Designing a minibinder against a ChrR-like cupin domain-containing protein

The surface that the binder covered on its target, a ChrR-like cupin domain-containing protein, was formed by the end of a strand and several proline-bearing loops. The binder was a 63-residue miniprotein with three helices.

Target sequence: MLCGSGSGGPNYQQFVASFAQPLNEEESVPQSQSTDGMSYLAVDEAPWEEQTPLSRRKILRLEEDIYIAIVQWDPGFTLPTMDVHGGEETLYVLAGTFVDQFRTSGPGTAIRGTPGSSHQPSTPDGVTFLVTRTLLPGERERIAPRSSPLF

Starting binder: SIKEELKKLIKDKKGDYKDKLDEWIDNFVENNEIKVSTEEEEKAIRKEFKKQALILIKRLLKQ

Computed backbone of the complex, before any changes:
């Protein structure tokens, strides 16, 4: 029963922090000897952030221009509004089925949405997928979690 | 977790949990500072949250 279900463990914290320090570190100094441009995470160590009664995610990267997450929807989940892709989106179905207006996609399916595309997905039987999305200005604020109280 | 909060909510007797569900949704949205662009978007999201909560409650009651 344990830690690891909330803010993530030390490895997760280190993983997300390494993506947040790109510009200040020139190559002349060993800034973080584990972060020579590479960092690694066993995804089981990333915390689930519950979003709705039927959905949760693990954020792997969230910057001004890019969002990467593992998303899990329980059976019966429907996205409440049209998902309009400002930038390119790529999904990869890890388990279950991803359903939209065009098709049902099972595990091993890569789905690419070009800028300006849209769909309204659902999952009658549940789905887990990886998503990468290029973000337009302002989208980060709508996606970001509430990380502190008033938190 | 959301599941545990809803389990607690339905453990009140065979009373009507629906009034408590509306309160739960209000608190959840407020405490998590869910970002929305418009009042209409907020209403759509709250409606969907309630639908999803009822689905989960229905599954919990079948156990």
């Amino acid at each position: 029963m344990l830690c690891g279900s909330g803010s993530g463990g030390p490895n997760y914290q280190q993983f997300v922090a390494s993506f947040a320090q790109p510009l200040n570190e020139e190559e002349s100094v060993p800034q973080s000897q584990s972060t020579d441009g590479m960092s690694y995470l066993a995804v089981d160590e990333a915390p689930w952030e519950e979003q709705t009664p039927l959905s949760r995610r693990k954020i792997l990267r969230l910057e001004e221009d890019i969002y990467i997450a593992i998303v899990q929807w329980d059976p019966g989940f429907t996205l409440p509004t049209m998902d309009v892709h400002g930038g390119e989106e790529t999904l990869y179905v890890l388990a279950g089925t991803f359903v939209d207006q065009f098709r049902t996609s099972g595990p091993g399916t890569a789905i690419r949405g070009t800028p300006g595309s849209s769909h309204q997905p659902s999952t009658p039987d549940g789905v887990t997928f990886l998503v990468t999305r290029t973000l337009l200005p302002g989208e980060r604020e709508r996606i970001a979690p509430r990380s502190s109280p008033l938190f | 977790s959301i599941k545990e909060e809803l389990k607690k909510l339905i453990k009140d007797k065979k009373g009507d949990y629906k009034d408590k569900l509306d309160e739960w949704i209000d608190n959840f949205v407020e405490n998590n500072e869910i970002k929305v662009s418009t009042e209409e978007e907020e209403k759509a999201i709250r409606k969907e949250f309630k639908k999803q909560a009822l689905i989960l409650i229905k599954r919990l009651l079948k156990q």

All structures and outcomes described here were computed, and none was confirmed by experiment.

At the start, the binder's third helix lay across target Thr52, Pro53 and Leu54 and the target loop from Pro75 to Pro80. Its first helix met the strand at target Glu50, and its second reached target Arg146. Each mutant was made from the best design so far and compared with it.

The first mutant changed glutamate 41 to methionine and glutamine 52 to methionine, both in the third helix. Glu41 had no stable partner, whereas Gln52 hydrogen-bonded to target Thr52 and the Leu54 backbone and lay against target Pro53, Leu54 and Phe77. The pair was predicted to be highly deleterious. No reliable binding position emerged, perhaps because methionine could not replace the amide's hydrogen bonds.

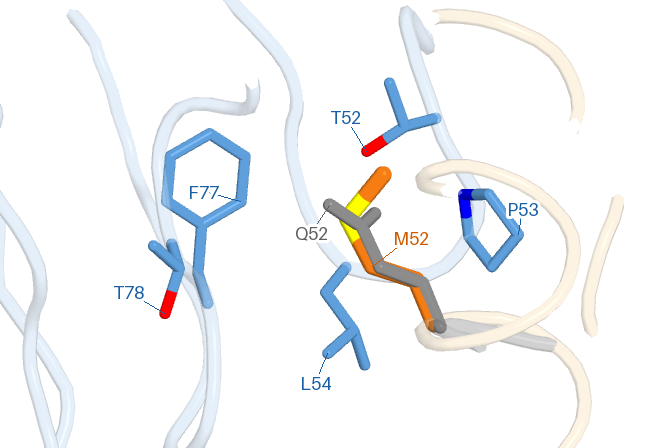
Glutamine 52 to methionine is overlaid on the earlier pose, with the old side chain gray, the new one orange, and target residues including Thr52, Leu54 and Phe77 blue. Only one of the repeated predictions is pictured each time, with dashes for its possible hydrogen bonds; the discussion ignores those that don't recur across predictions.

Glutamine 52 to valine came next, with asparagine 32 to glutamine in the second helix, where Asn32 had touched target Arg146 and made a backbone hydrogen bond to it. This mutant was predicted to bind far more weakly. It could not be placed with confidence, and short, nonpolar valine plausibly left the partners of Gln52 unsatisfied.

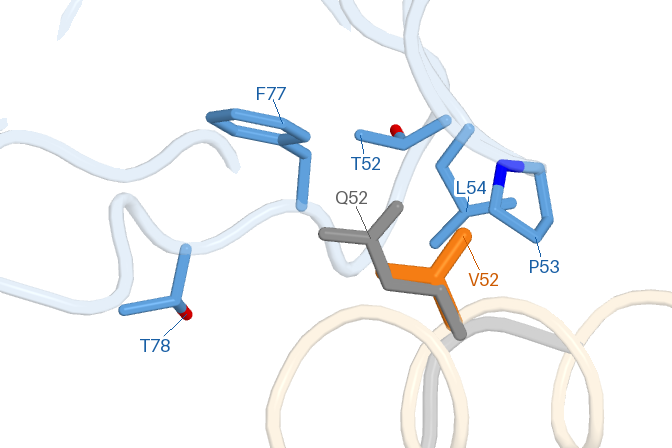
Glutamine 52 to valine is overlaid on the earlier pose beside target Thr52, Leu54 and Phe77.

Asparagine 32 to threonine, beside target Arg146, was paired with glutamate 41 to alanine, outside the interface. The combination was predicted to be harmful. The binder shifted, and Thr32 kept the backbone hydrogen bond but no longer rested against the arginine, which may have contributed.

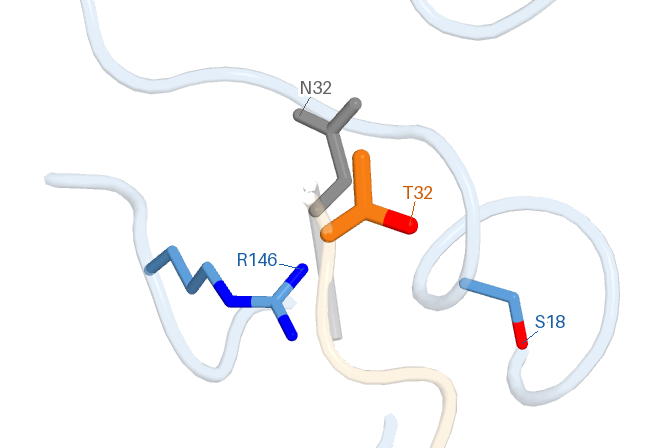
Asparagine 32 to threonine is shown in the new pose with target Ser18 and Arg146.

Another mutant combined phenylalanine 28 to proline, lysine 35 to aspartate and glutamine 52 to methionine. Phe28, in the second helix, had grazed target Gln51, and Lys35, in the following loop, target Arg142. Predicted binding was much worse. The binder moved toward target Gln14, Phe15 and Phe19, and Met52 made packing contacts but no hydrogen bonds. Their loss was one likely cause, and proline's tendency to break helices another.

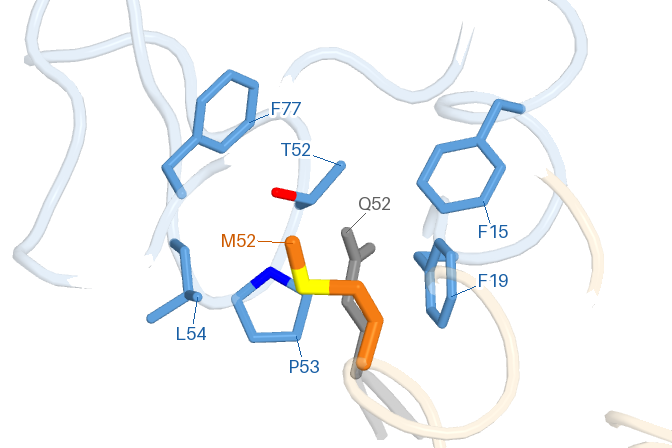
Glutamine 52 to methionine is shown in the new pose with target Phe15, Phe19, Thr52 and Phe77.

Glutamate 41 to alanine returned with leucine 56 to methionine, at a third-helix position resting on target Pro53. The mutant was predicted to bind more weakly. Met56 still met the proline, but the binder shifted. Flexible methionine may have fitted less snugly, although the shared alanine mutation could equally have been responsible.

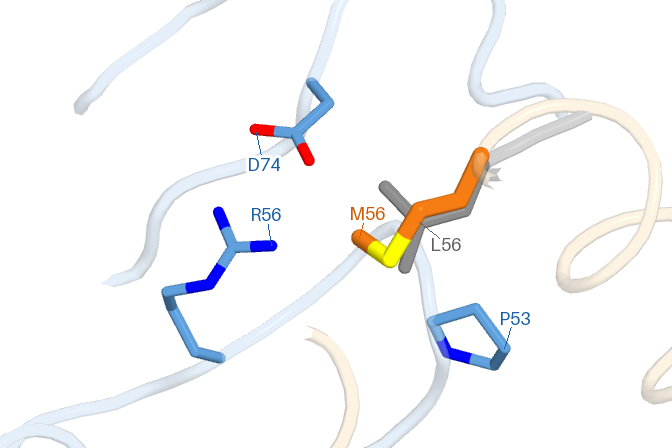
Leucine 56 to methionine is shown in the new pose with target Pro53, Arg56 and Asp74.

Asparagine 31 to aspartate and isoleucine 45 to valine altered residues in the second and third helices that had no lasting target contact. Together they were predicted to be beneficial, and both were carried forward. Val45 met target Pro80, binder Trp24 settled against target Pro53, and Asp31 just reached target Arg146 and Leu150. Added packing on the prolines or attraction to the arginine could have supplied the gain.

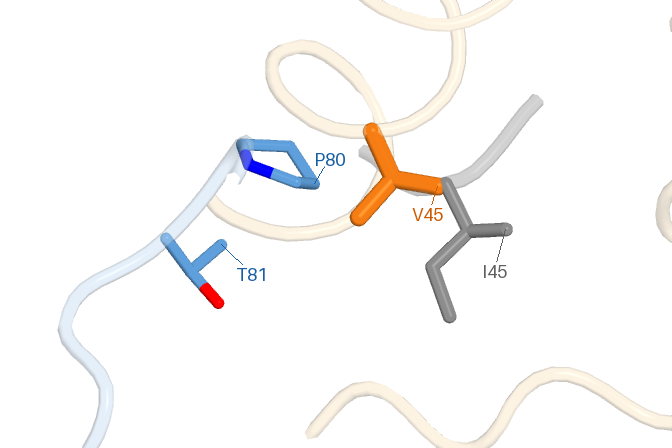
Isoleucine 45 to valine is shown with target Pro80 and Thr81.

Glutamate 33 to aspartate shortened a loop residue that formed a salt bridge with target Arg146, while glutamine 52 to alanine removed the amide facing target Thr52. The prediction was for much weaker binding. In a shifted complex, Asp33 only brushed the arginine, and Ala52 touched target Pro53 and Leu54 without hydrogen bonds. Both side chains were probably too short to do the work of the originals.

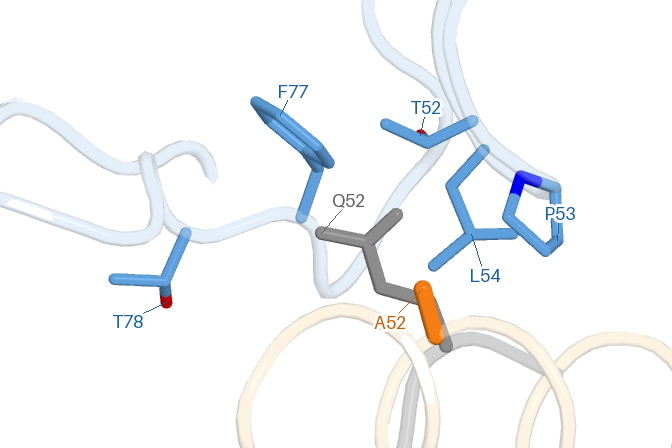
Glutamine 52 to alanine is shown with target Thr52, Pro53, Leu54 and Phe77.

In the third helix, glutamate 48 to valine accompanied alanine 53 to methionine. Glu48 had hydrogen-bonded to the backbone of target Thr78 and touched target Pro80, while Ala53 sat against target Pro53. These mutations were predicted to be very harmful. No dependable complex resulted, possibly because methionine crowded the proline.

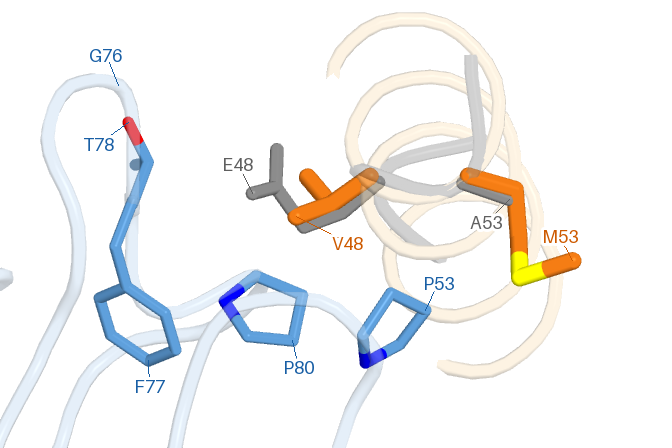
Glutamate 48 to valine and alanine 53 to methionine are overlaid on the earlier pose near target Pro53, Thr78 and Pro80.

Glutamate 48 to glycine then removed the side chain facing target Thr78, and phenylalanine 49 to tyrosine extended the neighboring ring, which lay on target Thr52. Predicted to bind more tightly, this mutant became the best design so far. The binder shifted, and Tyr49 spanned target Thr52 and Pro80, while Val45 left that proline and Gly48 scarcely reached it. Glycine may have made room for the ring, but neither mutation was tested alone.

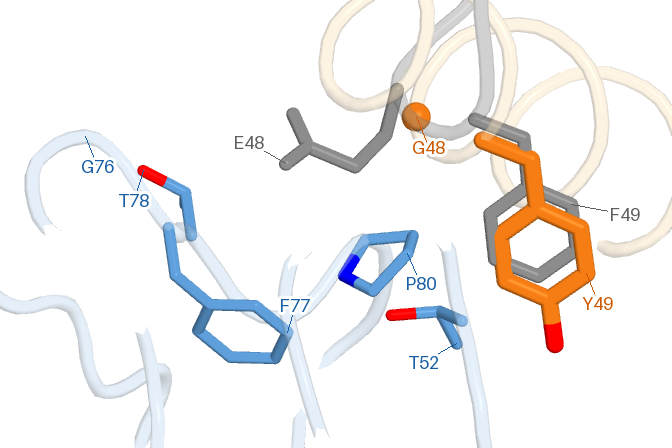
Phenylalanine 49 to tyrosine and glutamate 48 to glycine are shown with target Thr52, Thr78 and Pro80.

Glutamate 4 to asparagine, at a first-helix site without a target partner, joined tryptophan 24 to phenylalanine, at a second-helix site touching target Pro53. The pair was predicted to be deleterious. Neither new residue held a contact, suggesting that the smaller ring could not reach the proline.

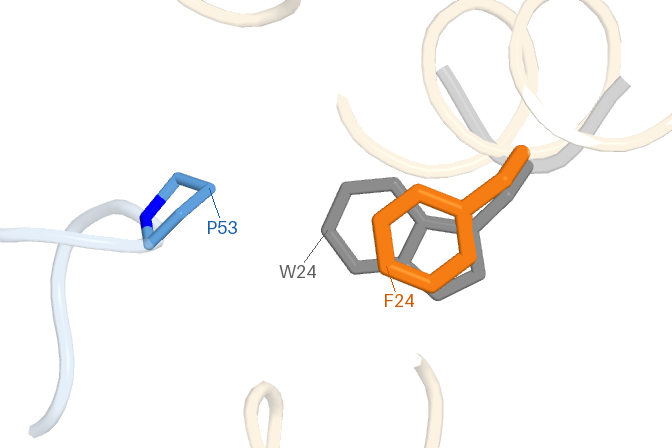
Tryptophan 24 to phenylalanine is shown with target Pro53.

Isoleucine 2 to glutamate was combined with glutamine 52 to glutamate. Ile2, in the first helix, had covered target Glu50, Thr52 and Pro53 and made a backbone hydrogen bond to that glutamate. The mutant was predicted to bind far worse. Glu52 kept the glutamine's contacts, but the binder moved and Glu2 held none. Repulsion from target Glu50 and the cost of burying a charge at binder position 52 were both plausible reasons.

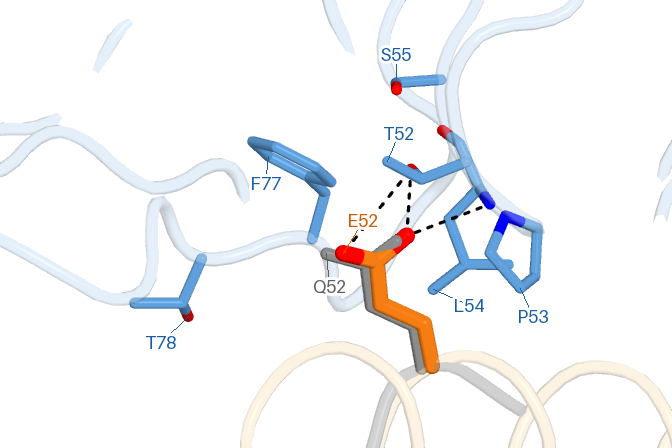
Glutamine 52 to glutamate is shown in the new pose with target Thr52, Leu54 and Phe77.

Serine 1 to glycine and phenylalanine 28 to asparagine replaced residues in light contact, the first with target Glu50 and the second with target Gln51 and Thr52. Weaker binding was predicted. Those contacts disappeared, and as the binder shifted, Tyr49 exchanged target Pro80 for Pro53. The Phe28 ring may have helped to hold the binder's orientation.

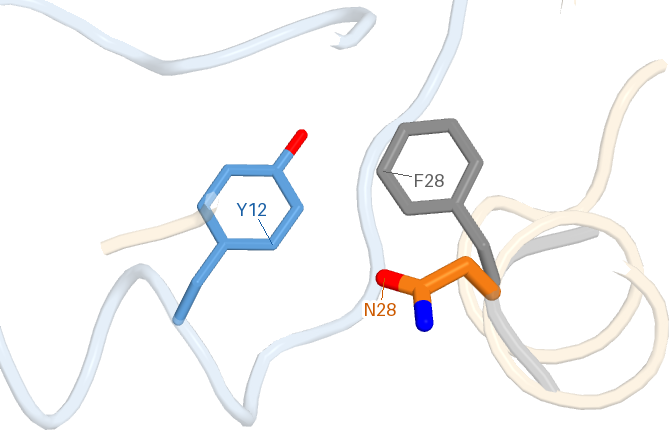
Phenylalanine 28 to asparagine is shown in the new pose with target Tyr12.

Lysine 7 to leucine and lysine 13 to asparagine in the first helix came with lysine 62 to alanine in the third. None of these lysines had engaged the target consistently. The set was predicted to be helpful and was retained. The replacements also stayed clear of the target, so contacts did not explain the gain.

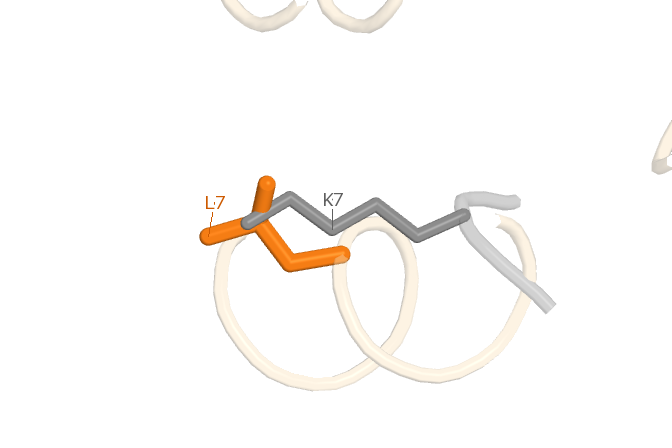
Lysine 7 to leucine is shown with no target residue near enough to draw.

Isoleucine 34 to methionine changed a loop residue with no target partner, and lysine 51 to tyrosine a third-helix residue that skimmed target Thr78. This mutant was predicted to bind worse. Tyr51 only grazed target Gly76, and Met34 remained free. Elsewhere, binder Phe28 gained target Pro53 while Lys35 lost target Arg142, perhaps reflecting a disturbed binder loop.

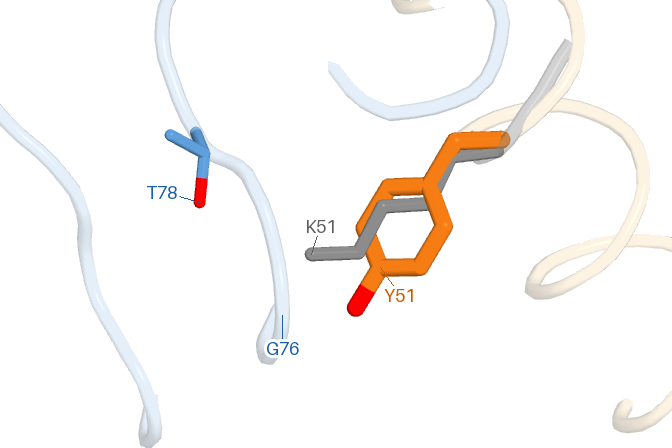
Lysine 51 to tyrosine is shown with target Gly76 and Thr78.

Glycine 48 to serine, alanine 53 to leucine and isoleucine 55 to lysine all fell in the third helix. Gly48 had brushed target Pro80, Ala53 had met target Pro53, and Ile55 had covered target Leu54 and Gly76. The combination was predicted to be strongly deleterious. No convincing arrangement was found. Leucine may have crowded the proline, and charged lysine probably suited the nonpolar patch poorly.

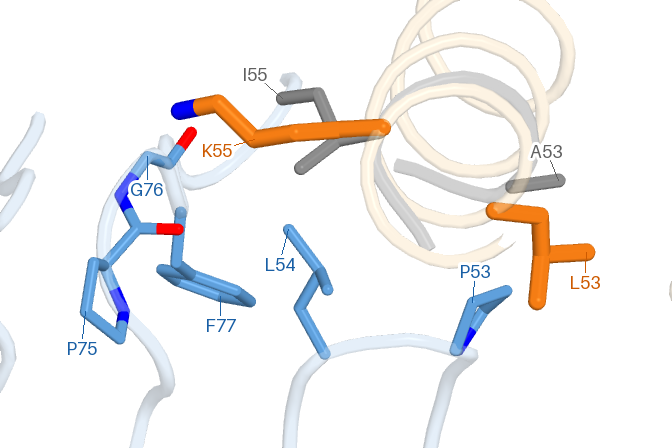
Isoleucine 55 to lysine and alanine 53 to leucine are overlaid on the earlier pose near target Pro53, Leu54 and Gly76.

Asparagine 32 to glutamine and isoleucine 34 to lysine were tried with glutamine 52 to histidine. Asn32 now lightly touched target Pro145, Ile34 had no partner, and Gln52 still bonded to target Thr52 and Leu54. The mutations were predicted to be harmful. Gln32 bonded to the backbone of target Gln51, and binder Lys35 lost target Arg142. His52 kept the bond to target Thr52 but traded the backbone of target Leu54 for that of Thr78. This partial imitation of glutamine may explain why the penalty was smaller than in the other mutants at position 52.

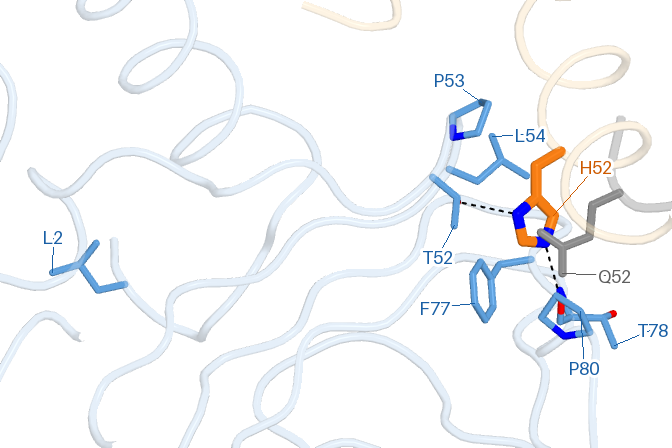
Glutamine 52 to histidine is shown with target Thr52, Leu54, Phe77 and Thr78.

The best design overall carried Leu7, Asn13, Asp31, Val45, Gly48, Tyr49 and Ala62. It was predicted to bind far better than the starting design, with a confidently modelled interface.

Final binder: SIKEELLKLIKDNKGDYKDKLDEWIDNFVEDNEIKVSTEEEEKAVRKGYKKQALILIKRLLAQ

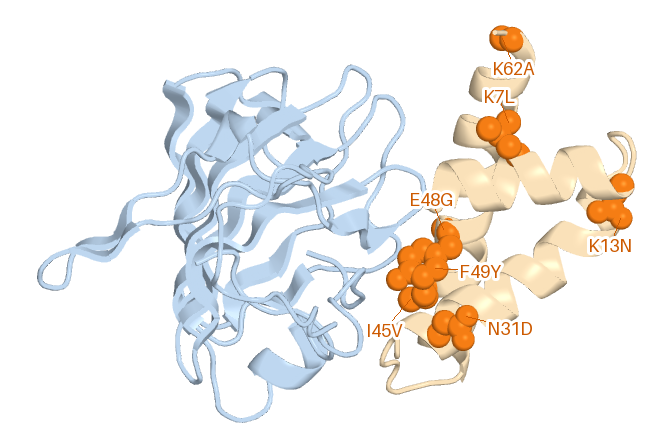
The final complex is shown with the target pale blue, the binder pale orange and the mutated side chains as orange spheres.

The predictions favored a binder with glutamine at position 52, offering a neutral amide to target Thr52 and the Leu54 backbone. Around it, they favored nonpolar cover for target Pro53 and Leu54 from binder Ile2, Trp24, Ala53, Ile55 and Leu56, and the pairing of binder Gly48 with Tyr49 to reach target Pro80. At the edges, binder Asp31 and Glu33 engaged target Arg146, Lys35 lay against target Arg142, and Arg59 bonded to the backbone of target Pro75. Because mutations always came in groups, the changes to avoid were inferred: replacing binder Gln52, enlarging Ala53, placing charges at positions 2 or 55, and shrinking the aromatic side chains at positions 24 and 28.